# Reshaping a helical minibinder against 3-hydroxyanthranilate 3,4-dioxygenase

The starting design is a 94-residue minibinder that lays its first and fourth helices across the beta strands of its target, a 3-hydroxyanthranilate 3,4-dioxygenase sequence from Araneoidea that may be one domain of the enzyme. All structures and outcomes here are computed predictions, and none comes from an experiment.

Target sequence: MIKLEGIYQSSTKQFWGQIYVLGKGVHKPDADVPETFLWQIEGESAIKVNEKNYELLQNQTMLIPAGERYLLQADHKSRILSVVMNPV

Starting design: EKFLSEDEREIIRERRKELREFLEDLINFFEEDGNKAAAKAIRAFIKFMDKIDIYDEEYADRIERYLERMKEENPDVSGVLQLLKFLFRRLFRQ

Computed backbone of the complex, before any changes:
Amino acid sequence: MIKLEGIYQSSTKQFWGQIYVLGKGVHKPDADVPETFLWQIEGESAIKVNEKNYELLQNQTMLIPAGERYLLQADHKSRILSVVMNPV
Amino acid sequence: EKFLSEDEREIIRERRKELREFLEDLINFFEEDGNKAAAKAIRAFIKFMDKIDIYDEEYADRIERYLERMKEENPDVSGVLQLLKFLFRRLFRQ
Repeated sequence: MIKLEGIYQSSTKQFWGQIYVLGKGVHKPDADVPETFLWQIEGESAIKVNEKNYELLQNQTMLIPAGERYLLQADHKSRILSVVMNPV
Repeated sequence: EKFLSEDEREIIRERRKELREFLEDLINFFEEDGNKAAAKAIRAFIKFMDKIDIYDEEYADRIERYLERMKEENPDVSGVLQLLKFLFRRLFRQ
């Protein structure tokens, strides 16, 4: 299980965004997160959300409700943009 | 009929500023990374967003119709257009 590491991040008062580079393996976020928008910007990934499996092909997006756990799996190098809303 | 108060106007101005700042950071990243199509799409969105009177009661509707049209016309940048829709809706439709 590989911890997600961002190669880019930007934040404002409202948003926190990161771009992750995924190597081969299964990756997990650090902790419970707010609602998360994912965009597969390069390559492909598999994502598991609450025991259901999905595929993210290049340019596909997915919205993960707050508090739901997810795992990302890549077979080849891939990049995902993640955006979360900061709490008000 | 009542229009937006100055407090409400300040909130709306701040939301557009926050969105623009975040998007400008992404433009810089995508240009350095060589993804010029994503950067171009974000630039076009900022230009359109800044062109419309932010206090227009139809502002959010016009922006979302623009995004839907762009998604239909430009499937190769569908991901960035979905991101723009997500960010805009969270700031102006929530």

On helix 1, the binder's Glu18 and Phe22 sit by the target's Ser10 to Phe15 stretch, while Leu26, Phe29 and Phe30 cover target Tyr8, Ile19, Trp39 and Leu81. On helix 4, the binder's Leu83 and Phe86 meet target Phe37 and its neighbors, and Leu87 and Leu91 touch target Phe15. Salt bridges join binder Asp33 to target Arg79 and binder Arg90 to target Glu35.

Each step changes the binder and compares the result with the current lead, initially the starting design.

## Phe22Val, Leu83Phe and Leu91Asp

With Phe22Val, Leu83Phe and Leu91Asp together, the design is predicted to bind much worse. On helix 1, Phe22 spans the target's Ser10, Thr12, Phe15, Gly17 and Val83, whereas the smaller valine reaches only Phe15. On helix 4, Phe83 keeps target Phe37 and gains Val83 but loses Trp39 and Leu81. Asp91 gives up the leucine's contact with target Phe15 and only grazes Gln14.

Each change removes nonpolar packing, so any of them could contribute. The starting design remains the lead.

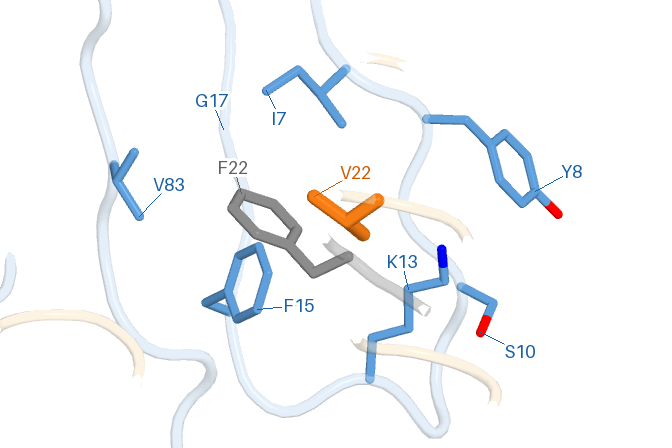
Phe22Val near target Tyr8, Ser10, Phe15, Gly17 and Val83, with the old side chain in gray, the new one in orange and target residues in blue. Here and below, any dashes link polar atoms that lie close in one sampled model; some don't hold up in repeat predictions, and the text doesn't count them.

## Asp76Gly

Asp76Gly is predicted to be neutral. This binder loop residue hardly touches target Asn59 as either aspartate or glycine, suggesting that its side chain adds little to the interface. The lead keeps Asp76.

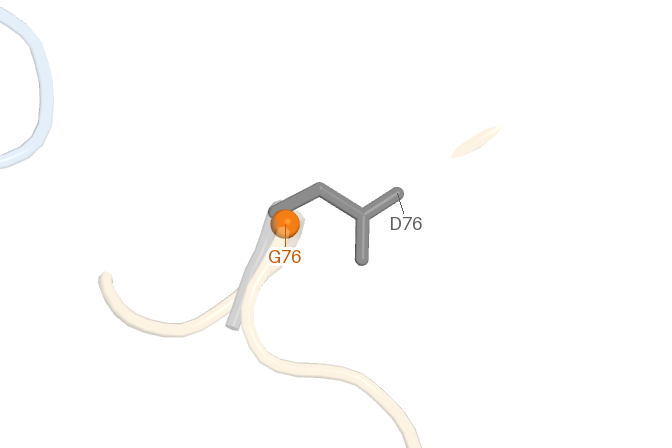
Asp76Gly, with no target residue close enough to be drawn.

## Phe29Tyr, Gln82Asn and Leu87Met

Predicted binding is improved by the combination of Phe29Tyr, Gln82Asn and Leu87Met. Tyr29 on helix 1 still rests against target Ile19 and, though it loses Tyr8 in this model, its hydroxyl adds hydrogen bonds to target Glu5 and Arg79. On helix 4, the shorter Asn82 keeps target Phe37 and gains a hydrogen bond to Thr61. The flexible Met87 reaches target Val83 as well as Phe15.

Adding polar partners while retaining most of the packing is a plausible explanation, but no single change can take the credit. All three carry forward in the new lead.

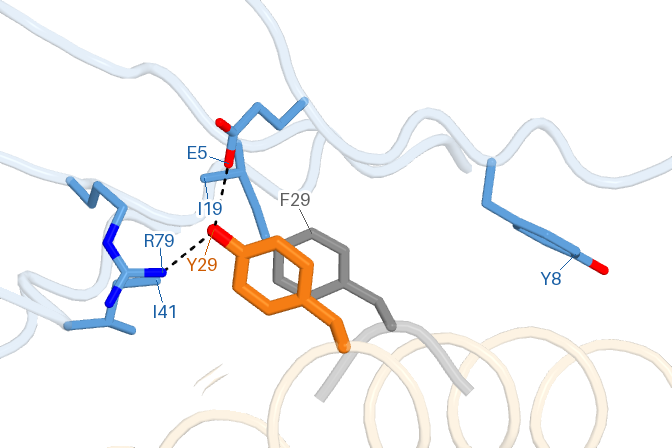
Phe29Tyr beside target Glu5, Tyr8, Ile19, Ile41 and Arg79.

## Glu18Asn, Phe86Trp and Arg90Lys

Glu18Asn, Phe86Trp and Arg90Lys leave predicted binding essentially unchanged. The lead's Glu18 hydrogen-bonds to target Ser11 and Thr12, and asparagine keeps only Thr12 as such a partner. Trp86 retains the phenylalanine's packing against target Phe37 and Leu63, and its ring nitrogen can supply the new hydrogen bond to Glu35. Lys90 preserves the arginine's salt bridge to that same glutamate. The main interactions survive, and the lead stays as it is.

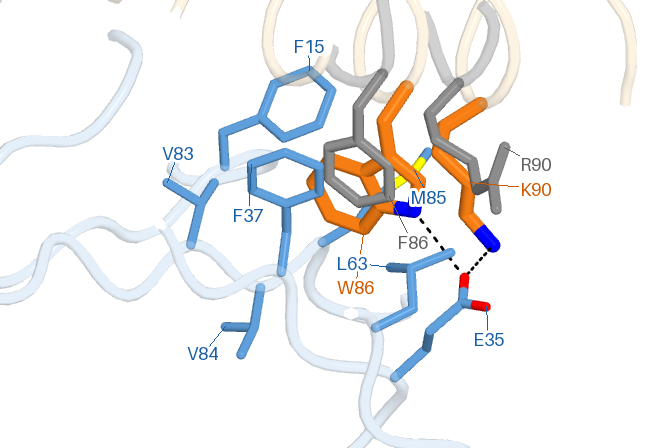
Phe86Trp and Arg90Lys near target Glu35, Phe37, Leu63 and Met85.

## Glu18Asp, Phe22Thr and Leu83Arg

The set of Glu18Asp, Phe22Thr and Leu83Arg is strongly disfavored by the calculation. The binder cannot be placed reliably, so there are no new contacts to read.

The old contacts offer clues. Aspartate shortens the side chain by the target's loop, threonine removes the ring covering target Phe15, and arginine brings a charge to a position surrounded by target Phe37, Trp39, Leu81 and Val83. The last two seem chemically costly, though this step cannot separate them. None is kept.

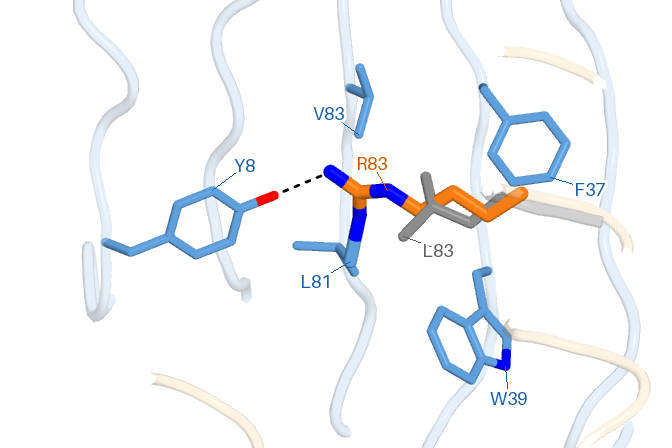
Leu83Arg with target Tyr8, Phe37, Trp39, Leu81 and Val83.

## Glu18Gln, Phe22Leu and Ala38Phe

Combining Glu18Gln, Phe22Leu and Ala38Phe is predicted to weaken binding greatly. Gln18 trades hydrogen bonds with target Ser11 and Thr12 for one with Gln14. Leu22 still meets target Tyr8 and Phe15 but no longer reaches Gly17 or Val83. On helix 2, Phe38 packs against target Trp39, which alanine only brushed.

That added contact does not rescue the design. Leucine may be too small to replace the ring at 22, but the other changes could also be responsible. The lead stands.

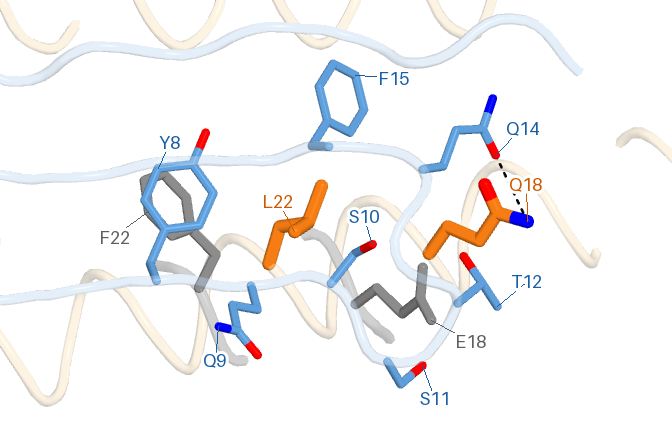
Glu18Gln and Phe22Leu beside target Tyr8, Ser10, Ser11, Thr12, Gln14 and Phe15.

## Arg90Lys

On its own, Arg90Lys is predicted to be neutral. Lysine, like arginine, forms a salt bridge with target Glu35 and lies against Met85. A long, positively charged side chain of either kind appears to serve, and the lead retains Arg90.

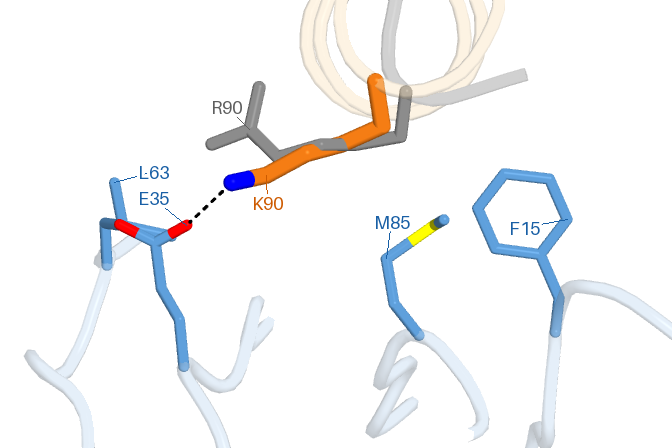
Arg90Lys near target Phe15, Glu35, Leu63 and Met85.

## Glu18Asn

Predicted binding is about the same with Glu18Asn alone. The shorter, uncharged side chain keeps a hydrogen bond to target Thr12 and gains one to Gln14, while letting go of Ser11 and Phe15. This looks like an even exchange, and it is not carried forward.

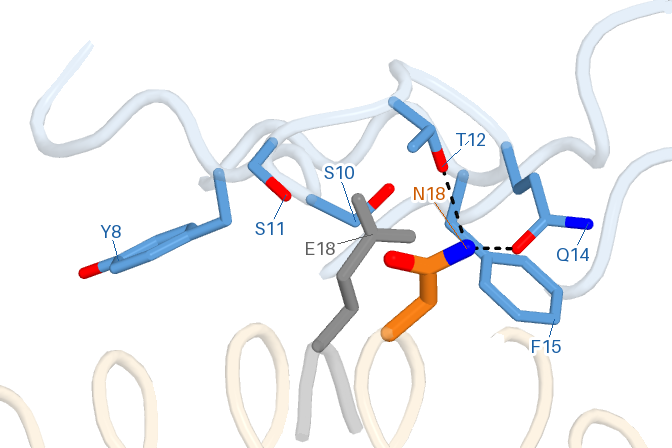
Glu18Asn alongside the target's Ser10, Ser11, Thr12, Gln14 and Phe15.

## Glu18Asp

Glu18Asp by itself is predicted to strengthen binding. Where glutamate engages target Ser11 and Thr12, aspartate keeps a hydrogen bond to Thr12 and adds bonds to the backbone of Lys13 and Gln14. Nearby, binder Asp25 gains a backbone hydrogen bond with target Tyr8, although binder Tyr29 loses its bond to Glu5.

A short carboxylate is well suited to accepting hydrogen bonds from a loop's backbone NH groups. Since glutamate has the charge and asparagine has the length, the advantage probably requires both. The result also points to Phe22Thr, Leu83Arg or both as the trouble in the earlier combination. Asp18 joins the lead.

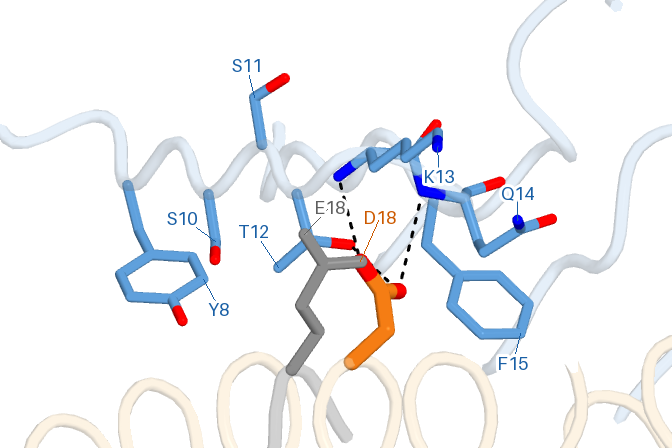
Glu18Asp beside target Ser11, Thr12, Lys13, Gln14 and Phe15.

## Phe22Tyr, Tyr29Met and Asp76Val

The design carrying Phe22Tyr, Tyr29Met and Asp76Val is predicted to bind worse. Tyr22 preserves most of the ring's packing and hydrogen-bonds to the backbone of target Gly17. Met29 touches target Tyr8 and Ile19, as the lead's tyrosine now does, but cannot keep the hydrogen bond to Arg79. Val76 loses the backbone hydrogen bond that Asp76 makes with target Asn59 in the current lead.

The lost bonds may matter, or the extra hydroxyl at 22 may fit awkwardly. With the cause unresolved, all three changes are dropped.

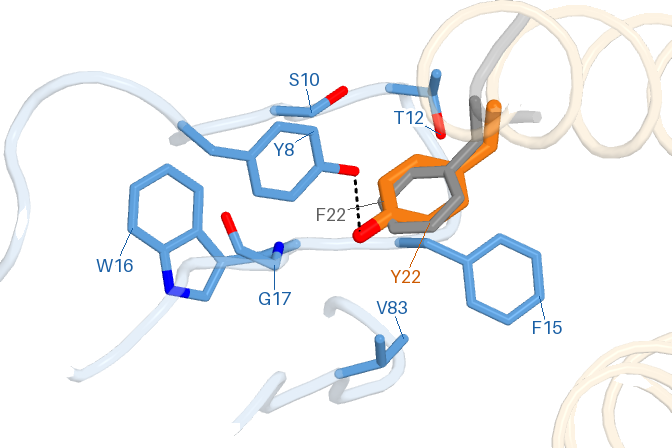
Phe22Tyr among target Ser10, Thr12, Phe15, Gly17 and Val83.

## Phe86Trp

Phe86Trp alone leaves predicted binding essentially where it is. The larger ring holds on to target Phe37 and Leu63, extends to Phe15, Val83 and Val84, and hydrogen-bonds to Glu35. Meanwhile, binder Leu83 loses contact with target Leu81, which may offset the gains. More contacts do not guarantee a better prediction, and Phe86 stays.

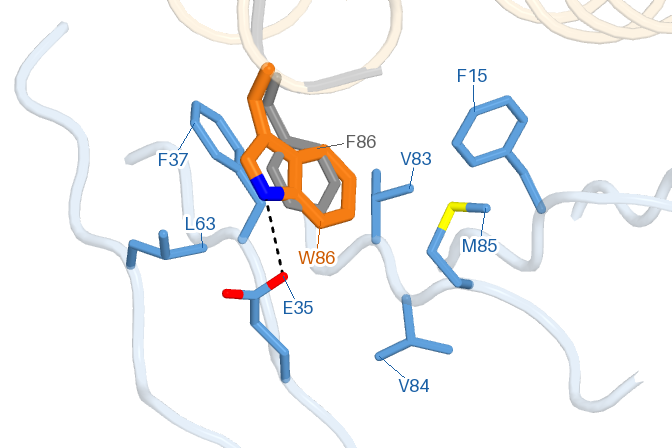
Phe86Trp with target Phe15, Glu35, Phe37, Leu63, Val83 and Val84.

## Asp76His

The calculation neither favors nor disfavors Asp76His. The backbone hydrogen bond with target Asn59 persists with histidine. Together with the glycine result, this suggests a loop position that tolerates quite different side chains. The lead is unchanged.

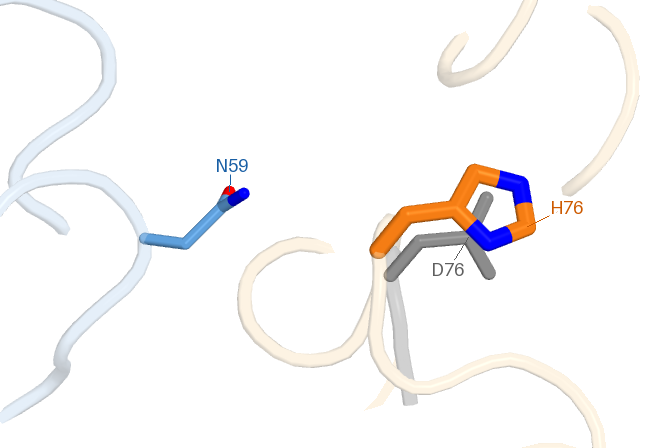
Asp76His next to target Asn59.

## Phe22Ala, Leu83Lys and Leu91Ile

Phe22Ala, Leu83Lys and Leu91Ile together are predicted to be highly deleterious. No dependable bound arrangement emerges, so any explanation rests on the lead's contacts. Alanine strips away the ring over target Phe15, lysine puts a charge where leucine meets target Phe37 and Trp39, and isoleucine alters the shape facing target Gln14 and Phe15.

As before, a smaller residue at 22 accompanies a charge at 83, leaving their separate costs unknown. The lead takes none of these changes.

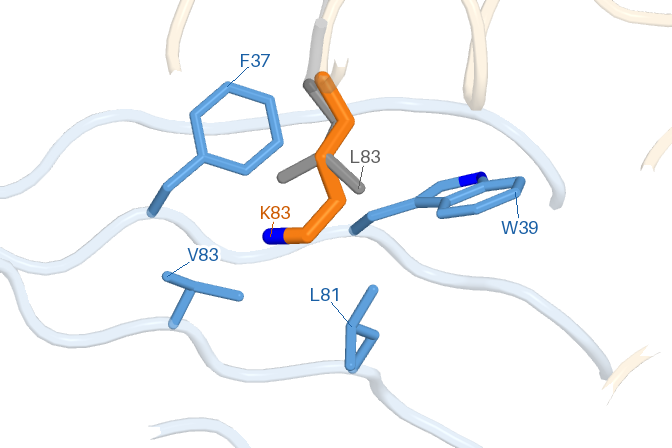
Leu83Lys with target Phe37, Trp39, Leu81 and Val83.

## Glu21Ala, Phe22Glu and Leu91Gly

Predicted binding is reduced by Glu21Ala, Phe22Glu and Leu91Gly. Position 21 on helix 1 scarcely meets the target before or after. Glu22 loses target Gly17 and Val83 and instead hydrogen-bonds to Ser10, Thr12 and the backbone of Gln14. At the same time, binder Asp18 loses its bonds to that loop, as though the two acids compete for it. Gly91 has no side chain to cover target Gln14 and Phe15.

The new polar contacts apparently fail to repay these losses, and the set is discarded.

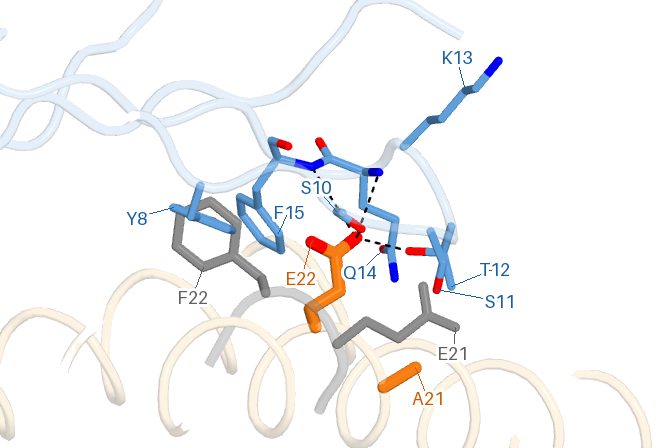
Phe22Glu and Glu21Ala along target Ser10, Ser11, Thr12, Lys13, Gln14 and Phe15.

## Phe86Leu

With Phe86Leu, the design is predicted to bind far worse. Leucine still touches target Phe37 but falls short of Leu63. On the other helix, binder Asp18 shifts from the backbone of target Lys13 and Gln14 toward Ser11 and Thr12, hinting at a wider adjustment.

Because tryptophan is tolerated and leucine is not, this position seems to need the reach and flat face of an aromatic ring. The lead keeps Phe86.

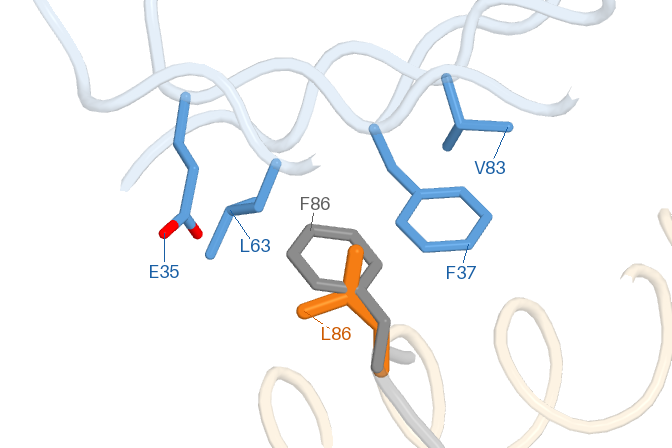
Phe86Leu near target Glu35, Phe37, Leu63 and Val83.

## Leu91Phe

Leu91Phe is disfavored by the calculation. Leucine nestles against target Gln14 and Phe15, while phenylalanine, despite its size, only skims Gln14. Binder Arg15 gains contact with target Gln14, but binder Leu26 and Leu83 lose target Tyr8 and Leu81, respectively. The rigid ring probably fits this end of helix 4 less well, so Leu91 remains.

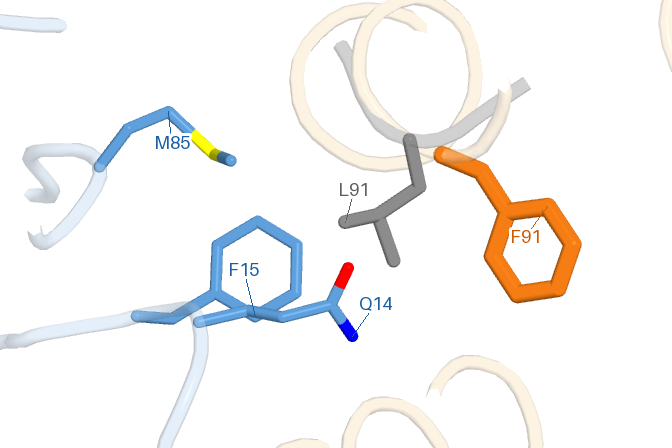
Leu91Phe beside target Gln14, Phe15 and Met85.

## The final design

The best design overall carries Glu18Asp, Phe29Tyr, Gln82Asn and Leu87Met. It is predicted to bind far better than the starting design, and its interface is modelled with confidence.

Final sequence: EKFLSEDEREIIRERRKDLREFLEDLINYFEEDGNKAAAKAIRAFIKFMDKIDIYDEEYADRIERYLERMKEENPDVSGVLNLLKFMFRRLFRQ

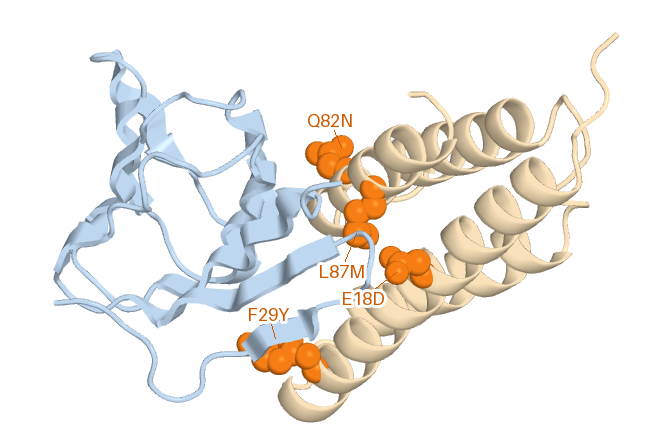
The whole final complex, with the target in pale blue, the binder in pale orange and the side chains that differ from the start as orange spheres.

## What this target wants from a binder

The predictions favor a nonpolar center bordered by well-placed polar groups. Binder Phe22 covers target Phe15, Gly17 and Val83, Leu83 sits among target Phe37, Trp39 and Leu81, and Leu26 and Phe30 extend that packing. Every design replacing Phe22 or Leu83 is predicted to bind worse, although neither residue is changed alone. The direct evidence is at binder position 86, which favors an aromatic ring reaching target Leu63, and at 91, where leucine is preferred over phenylalanine.

Around the edge, the calculation favors aspartate at 18, facing the target's Thr12 to Gln14 loop. Tyr29, Asn82 and Met87 are favored as a group, contacting target Arg79, Thr61 and Phe15, respectively. Either arginine or lysine at 90 can pair with target Glu35, and loop position 76 accepts glycine or histidine.

On these predictions, avoid shrinking the rings at 22 and 86, putting a charge at 83, or giving up the fit of Leu91 against target Phe15. New hydrogen bonds look most promising where they leave that packing intact.